A tryptophan at the end of a short strand marks the site considered here, on a glutathione S-transferase family protein from Enterobacteriaceae. The strand offers its backbone for hydrogen bonding, and the helices and loop around it offer small, largely nonpolar surfaces. The binder is a nanobody, numbered sequentially along its chain. All structures and binding effects below come from computation, not from measurement.

The target sequence is: MITLWGRNNSTNVKKVLWTLEELELPYQQIQAGGKFGVNHDADYLAMNPNGLVPLLKDDETNLLLWESNAIVRYLAAQYGQKPAMG

The starting nanobody is: QVQLQESGGGLEQPGGSLRLSCATSGVIRDVEVSGWYRQAPGKQRELVATFAKGRGILYADFVEGRFTISRDNAKNTVYLQMNGLRPEDTAVYYCHALEKLPVPGIMIQYWGQGTQVTVSS

Structure prediction before any mutation:
């Protein structure tokens, strides 16, 4: 399961949402940041001490990623199309 | 390979104390967060306490000053001192760590196997 914390009107969150949709990955989004709050709660900060959005958790790899460009590169590398071989 | 191992759980009376320890075997090069979570039967795992590099210590509200997280860097061990125990503290307690990887923005999670804490009613 992939979980994404972030609000839809954040430029950084939009990059991640676009990538998830392009790769046709199932994910759960939790509204966070700005008026939604969450990103300064103790349990959020335990996963992401910088308190910013986006944050992505990937249960298959046990990774937490907190920078939008790093998240996009990760999703492409981990879930991008693999070469078809016989 | 990194393994986290909790110890110090057990049965205690209300108002009693326990000290949980989390020993790290292997090498974590850059520990960003150390922490404790708990899970009671039928409930989701919840944060108890964290120690985050650069931000410091955070406690869940239900701790109410009763628990203290601490760290011994020489022993690679994280502790949870639990005082004023209550029956609602009964749960499996898990040690947690986040390692900051050399690639910016990526962290790996490590979980211990858990230690049972039971506070009699």
């Amino acid at each position: 399961m992939i979980t994404l914390w972030g609000r839809n009107n954040s430029t950084n969150v939009k990059k991640v949402l676009w990538t998830l949709e392009e790769l046709e990955l199932p994910y759960q989004q939790i509204q966070a940041g700005g008026k939604f709050g969450v990103n300064h709660d103790a349990d959020y900060l335990a996963m992401n001490p910088n308190g910013l959005v986006p944050l992505l958790k990937d249960d298959e790899t046990n990774l937490l990623l907190w920078e939008s460009n790093a998240i996009v590169r990760y999703l492409a590398a981990q879930y991008g199309q693999k070469p078809a071989m016989g | 390979q990194v393994q986290l191992q909790e110890s110090g759980g057990g049965l205690e009376q209300p108002g009693g104390s326990l000290r949980l320890s989390c020993a790290t075997s292997g090498v974590i090069r850059d520990v960003e967060v150390s922490g404790w979570y708990r899970q009671a039967p039928g409930k989701q795992r919840e944060l108890v306490a964290t120690f985050a590099k650069g931000r410091g210590i955070l406690y869940a509200d239900f701790v109410e000053g009763r628990f203290t997280i601490s760290r011994d860097n020489a022993k690679n061990t994280v502790y949870l001192q639990m005082n004023g125990l209550r029956p609602e503290d009964t749960a499996v307690y898990y040690c947690h760590a986040l390692e900051k990887l050399p690639v910016p923005g990526i962290m790996i999670q490590y979980w211990g196997q858990g230690t049972q804490v039971t506070v009699s009613s």

At the start, the binder's CDR3 loop lies along the strand, with Gly105, Met107 and Gln109 bonded backbone to backbone to the target's Trp66, Leu64 and Asn62, respectively. Binder residues Val33, Leu47, Thr50, Ala52, Arg55 and Leu58 cover a second patch, between the target's Ala42 and Pro49. Each mutant is made from, and compared with, the best design so far, called the working design.

The first mutant changes Arg55 to Tyr and Gly105 to Ile, and by the model's reckoning it is a weaker binder. Tyr55 still rests on the target's Leu45 but lacks arginine's hydrogen bond to the Pro49 backbone. Ile105 gives up the backbone bond to the target's Trp66 and only grazes the surface, while the binder's Gln109 rearranges its bonding to Asn62. Either swap could be responsible, and neither is kept.

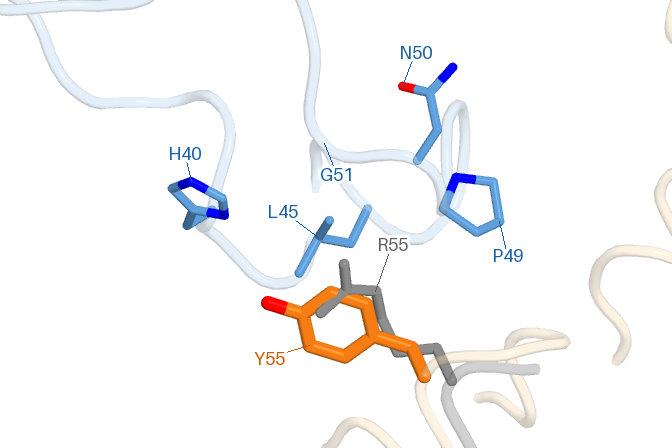
Arg55 to Tyr near the target's Leu45 and Pro49, with the old side chain gray, the new one orange and target residues blue. Here and below, any dashes link polar atoms that lie close in one sampled model; the text goes by what most predictions agree on, which may be fewer bonds.

Changing Ile108 to Glu leaves predicted binding about the same. Both side chains lie against the target's Leu63, which suggests that glutamate's methylene groups can stand in for isoleucine while its charge adds little. The working design keeps Ile108.

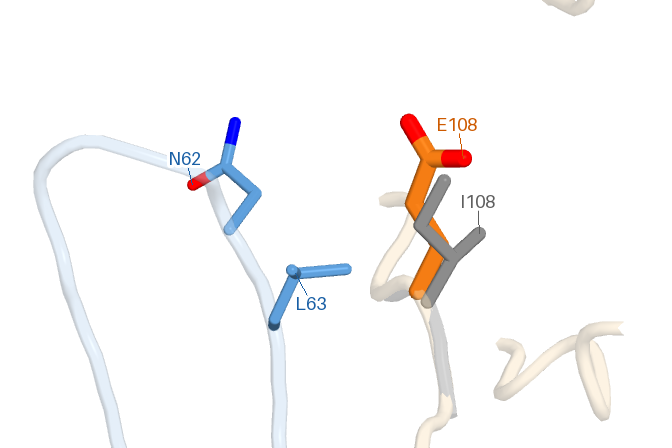
Ile108 to Glu beside the target's Asn62 and Leu63.

For Ile108 to Gln, the predicted outcome is a gain of affinity. Glutamine retains the contact with the target's Leu63 and adds a hydrogen bond to the Asn62 backbone, and the backbone of the binder's Gln109 gains a bond to Asn62 too. Unlike a carboxylate, an amide can donate a hydrogen to a backbone carbonyl, which probably separates glutamine from glutamate here. Gln108 enters the working design.

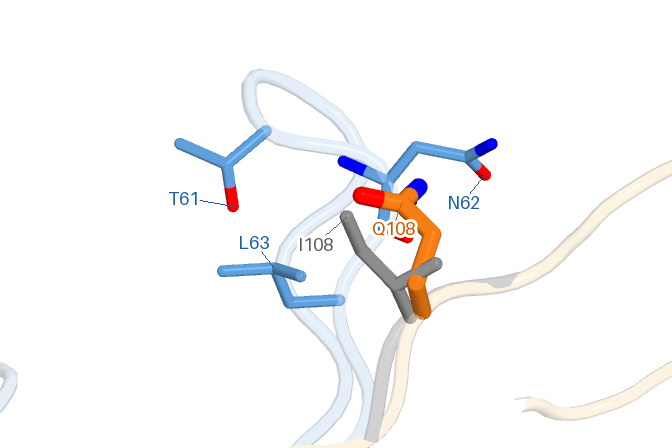
Ile108 to Gln beside the target's Thr61, Asn62 and Leu63.

Once Gln108 to Met is introduced, the modelled interaction weakens. Methionine touches the target's Asn62 and Leu63, but the hydrogen bonds that arrived with glutamine disappear, as does a contact between the binder's Val33 and the target's Ala46. Nonpolar contact seems a poor substitute for the amide, and Gln108 stays.

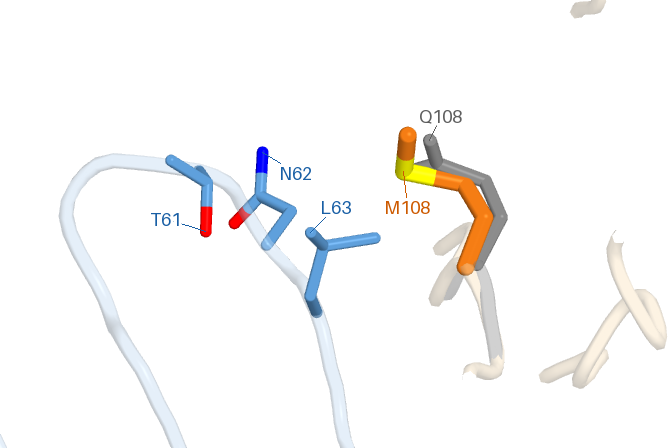
Gln108 to Met with the target's Thr61, Asn62 and Leu63.

The next mutant pairs Leu58 to Ile with Gln109 to Tyr, and its computed affinity decreases. Ile58 meets the same target residues as leucine, Ala42 and Leu45. Tyr109 keeps the backbone pairing with Asn62, though not the extra bond to that residue, and it reaches the target's Lys57 and Leu63 and hydrogen bonds to Asp59. These broader contacts do not explain the decline. Both swaps are dropped.

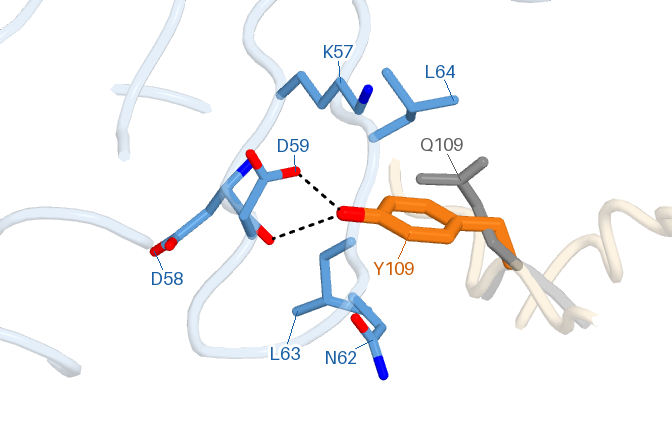
Gln109 to Tyr among the target's Lys57, Asp59, Asn62 and Leu64.

Against the working design, Gly105 to Leu is predicted to give a far poorer binder. The backbone bond to the target's Trp66 survives and leucine adds contacts with Glu67 and Ala70, so no lost contact accounts for the result. Glycine fits tight spaces and adopts backbone angles that are costly for other residues, and the loop may depend on either ability. Gly105 remains.

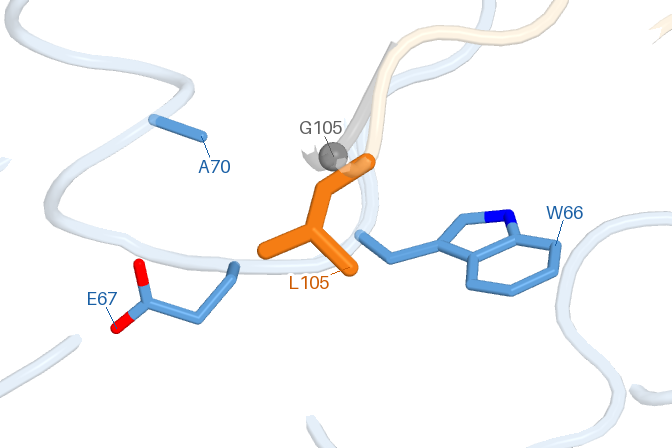
Gly105 to Leu near the target's Trp66, Glu67 and Ala70.

With Leu58 to Gln and Gln109 to Arg, the model finds a much weaker binder. Polar Gln58 hardly reaches the target's Ala42 and Leu45, where leucine makes nonpolar contact. Arg109 maintains the backbone pairing with Asn62 but brings a positive charge close to the target's Lys57. Looser packing and repulsion may both contribute, and the pair is set aside.

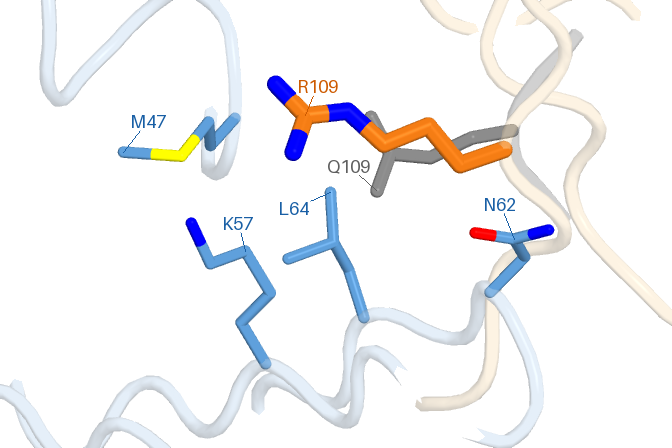
Gln109 to Arg near the target's Lys57, Asn62 and Leu64.

The Gln109 to Trp mutant shows poorer predicted binding. Tryptophan spreads over the target's Lys57, Asp59 and Asn62 through Leu64 with its backbone pairing intact, but the binder's neighbouring Gln108 loses its hydrogen bond to the Asn62 backbone. As with tyrosine, a large ring covers more surface without evident benefit, perhaps because it disturbs the fit along the strand. Gln109 is retained.

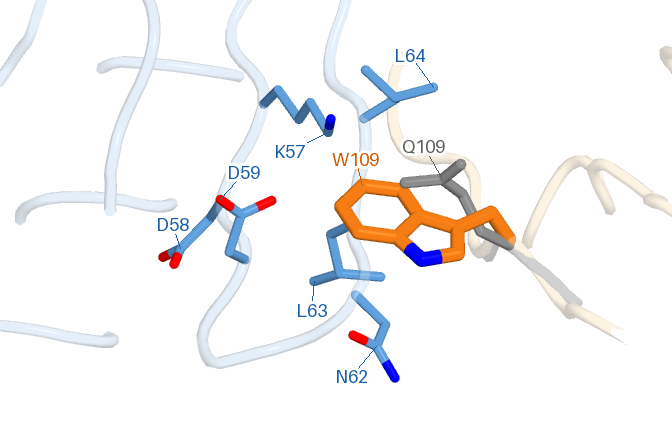
Gln109 to Trp among the target's Lys57, Asp59, Asn62 and Leu64.

For Gln108 to Asp, the prediction is a large loss of affinity. Aspartate still touches the target's Leu63 but makes no hydrogen bond to the Asn62 backbone. Like glutamate it lacks a donor, and its shorter side chain probably holds the charge nearer the nonpolar leucine, where shedding water is costly. The swap is discarded.

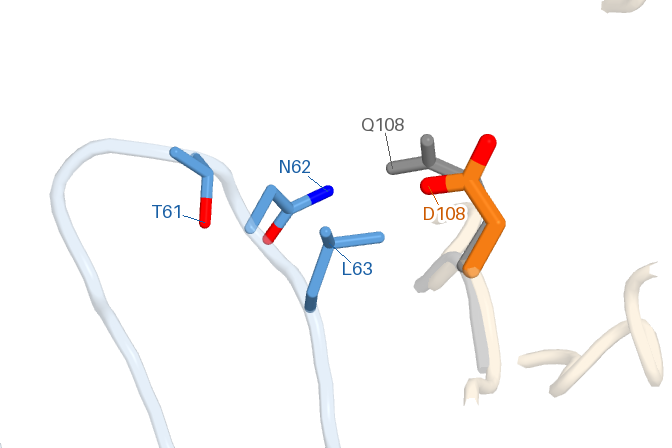
Gln108 to Asp beside the target's Thr61, Asn62 and Leu63.

When Leu101 to Pro is introduced in CDR3, the computed interaction weakens sharply. Leucine only brushes the target's Leu63, yet with proline the model cannot place the binder reliably, so no new contacts can be described. Proline restricts the backbone and removes its amide hydrogen, which may distort the loop that meets the strand. Leu101 stays.

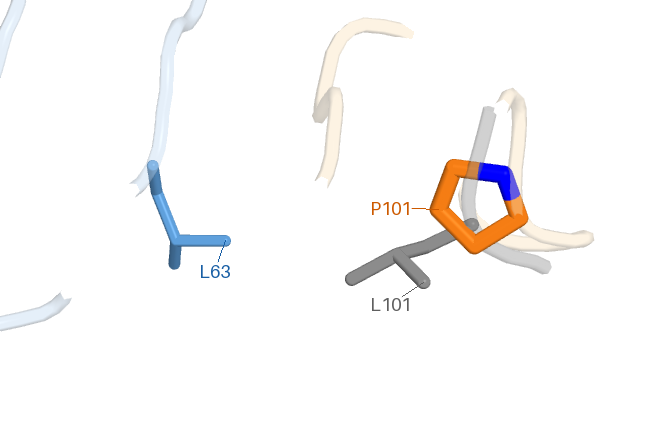
Leu101 to Pro near the target's Leu63.

Combining Leu98 to Ile with Ile106 to Trp increases predicted affinity. Ile98 touches the target's Met47 and Leu64, as leucine does. At position 106, isoleucine lies on the target's Leu63 and Leu65, whereas tryptophan spans Leu65 and Tyr74 and hydrogen bonds to the Ala70 backbone. The binder's Gln108 also gains a bond to the target's Thr61 backbone, although Gln109 loses its extra bond to Asn62 and Val33 leaves Ala46. An indole, with its broad face and NH donor, appears well suited to the space between strand and helix, but neither swap is tested alone. Both are carried forward.

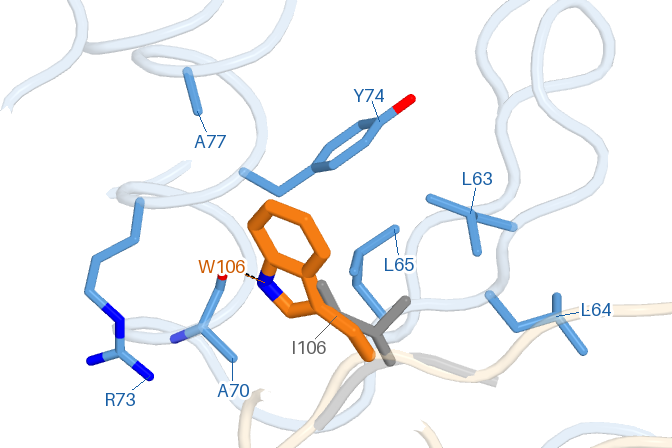
Ile106 to Trp among the target's Leu65, Ala70 and Tyr74.

In CDR1, Val31 to Ala together with Val33 to Gly is predicted to make a better binder. Position 31 has no lasting target contact before or after, and Gly33 gives up valine's contact with the target's Pro49. Elsewhere, the binder's Leu58 gains the target's Ala46, while Ala52 leaves Pro49 and Ile98 leaves Met47. These shifts offer no clear explanation for the gain. Both swaps join the working design.

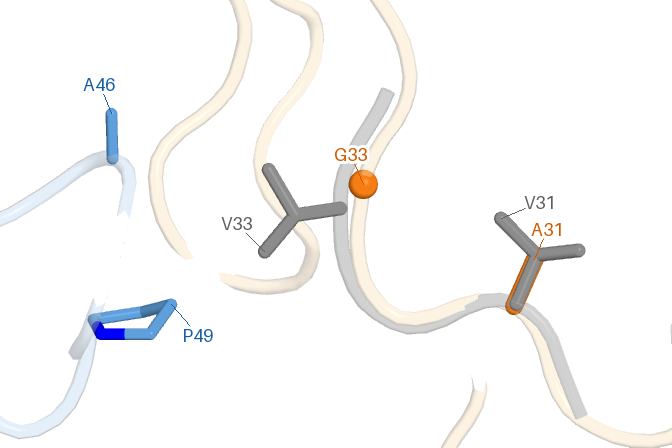
Val33 to Gly and Val31 to Ala, shown with the target's Ala46 and Pro49.

By the model's estimate, the mutant with Arg55 to Lys and Gln109 to Asn binds much more weakly. Lysine preserves the charge and still touches the target's Pro49, but loses both the bond to its backbone and the contact with Leu45. Asn109 reproduces glutamine's contacts. The binder's Trp106 trades its Ala70 bond for contact with Leu63, and its Glu32 parts from the target's Trp66. Charge alone may not suffice at position 55, though the two swaps cannot be separated. Neither is kept.

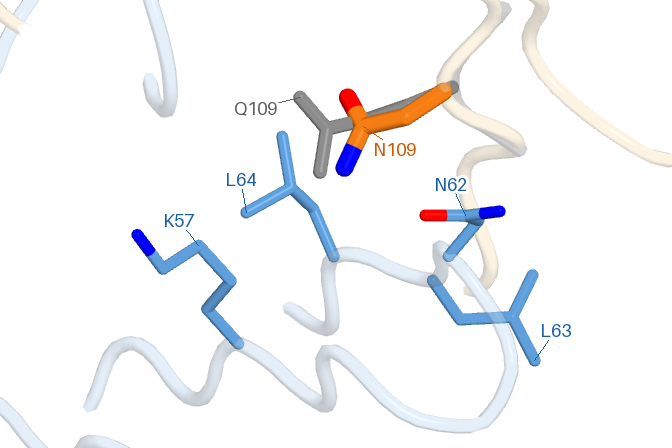
Gln109 to Asn near the target's Lys57, Asn62 and Leu64.

A mutant carrying Thr50 to Leu and Leu58 to Val shows far poorer computed binding. Leu50 sits on the target's Ala46, as threonine does, but the shorter Val58 loses Leu45 and Ala46 and merely skims Ala42. Among other shifts, the binder's Leu47 leaves Ala46 and Arg55 loses its bond to Pro49. Enlarging one side chain while shortening the other may unseat the binder from this helix. The working design is unchanged.

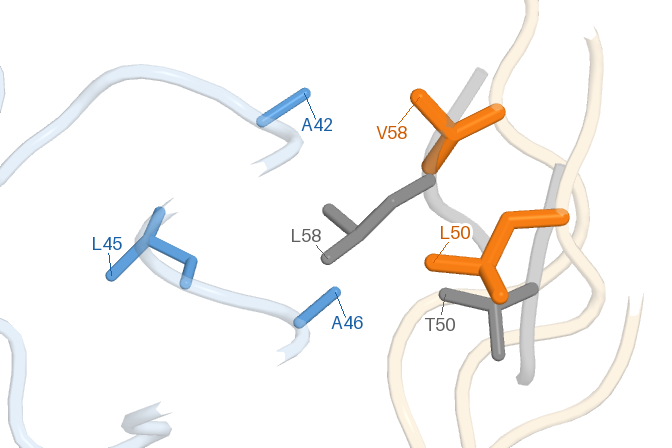
Leu58 to Val and Thr50 to Leu facing the target's Ala42, Leu45 and Ala46.

For Arg29 to Lys, the predicted outcome is essentially no change in affinity. Neither side chain makes sustained contact with the target from this CDR1 position, and both are positively charged, so the interface probably has little to respond to. Arg29 remains.

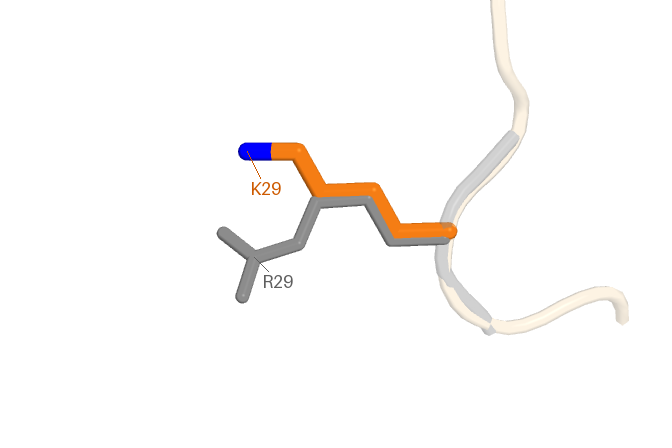
Arg29 to Lys, with no target residue near enough to be drawn.

Once Gly105 to Leu and Gln108 to Tyr are introduced together, the modelled interaction weakens. Leu105 touches the target's Glu67 and Ala70, this time without the backbone bond to Trp66. Tyr108 rests on Asn62 and Leu63 but lacks glutamine's bonds to the Thr61 and Asn62 backbones, and the binder's Trp106 loses its bond to Ala70. Added bulk apparently fails to repay the lost hydrogen bonds, and both swaps are dropped.

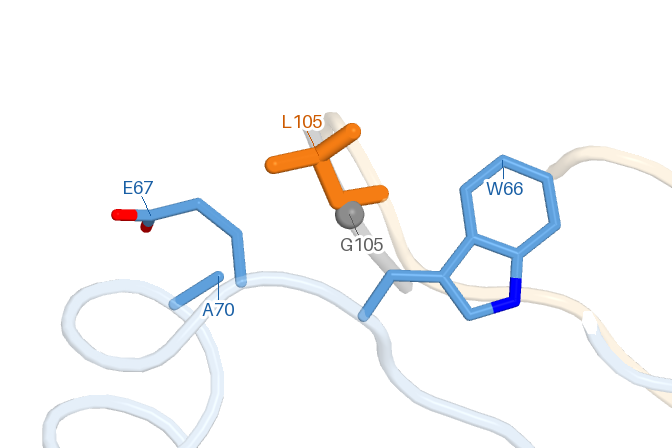
Gly105 to Leu beside the target's Trp66, Glu67 and Ala70.

Against the working design, Arg55 to Tyr with Gly105 to Tyr is expected to leave a poorer binder. Here Tyr55 preserves arginine's contacts, including the bond to the target's Pro49 backbone. Tyr105 meets the target's Glu67 and Ala70 but loses the pairing with Trp66. The binder's Glu32 also leaves Trp66, and Trp106 again exchanges its Ala70 bond for contact with Leu63. Position 105 is the likelier cause, given the result for leucine alone, and neither swap is kept.

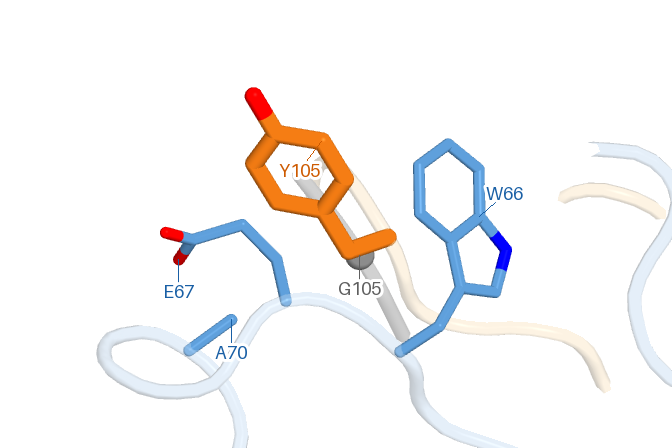
Gly105 to Tyr beside the target's Trp66, Glu67 and Ala70.

The best design overall carries Val31 to Ala, Val33 to Gly, Leu98 to Ile, Ile106 to Trp and Ile108 to Gln. It is predicted to bind far better than the starting nanobody, and its interface is modelled with confidence.

Its sequence is: QVQLQESGGGLEQPGGSLRLSCATSGVIRDAEGSGWYRQAPGKQRELVATFAKGRGILYADFVEGRFTISRDNAKNTVYLQMNGLRPEDTAVYYCHAIEKLPVPGWMQQYWGQGTQVTVSS

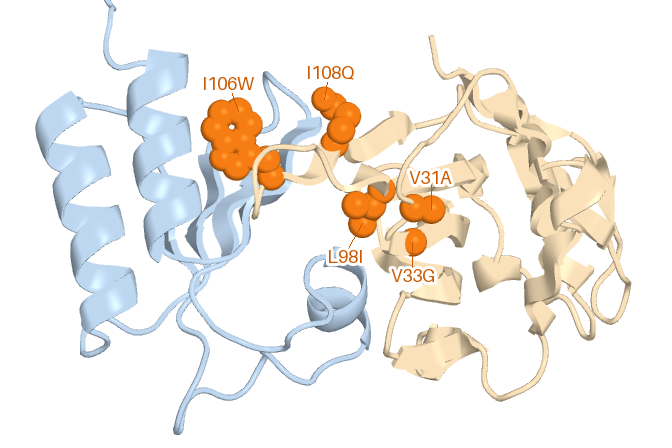
The whole final complex, with the target pale blue, the binder pale orange and side chains that differ from the start as orange spheres.

The predictions favor a binder that pairs its backbone with the target's Asn62, Leu64 and Trp66, using Gln109, Met107 and a glycine at 105. Position 108 does best with a neutral amide that can lie on Leu63 while bonding to the target backbone. Tryptophan at 106, reaching the target's Ala70 and Tyr74, is favored in company with Ile98, and small residues at 31 and 33 are favored as a pair. On the second patch, the preferred design keeps Leu47, Thr50 and Leu58 against the helix around the target's Ala46, with Arg55 bonded to the Pro49 backbone.

The same predictions argue against bulk at 105, proline at 101, aspartate or a nonpolar replacement for glutamine at 108, and large rings at 109. Less directly, the paired swaps caution against a positive charge near the target's Lys57 and a shorter or polar residue at 58. At this site, extra contact is generally not favored when it costs hydrogen bonds to the target's backbone.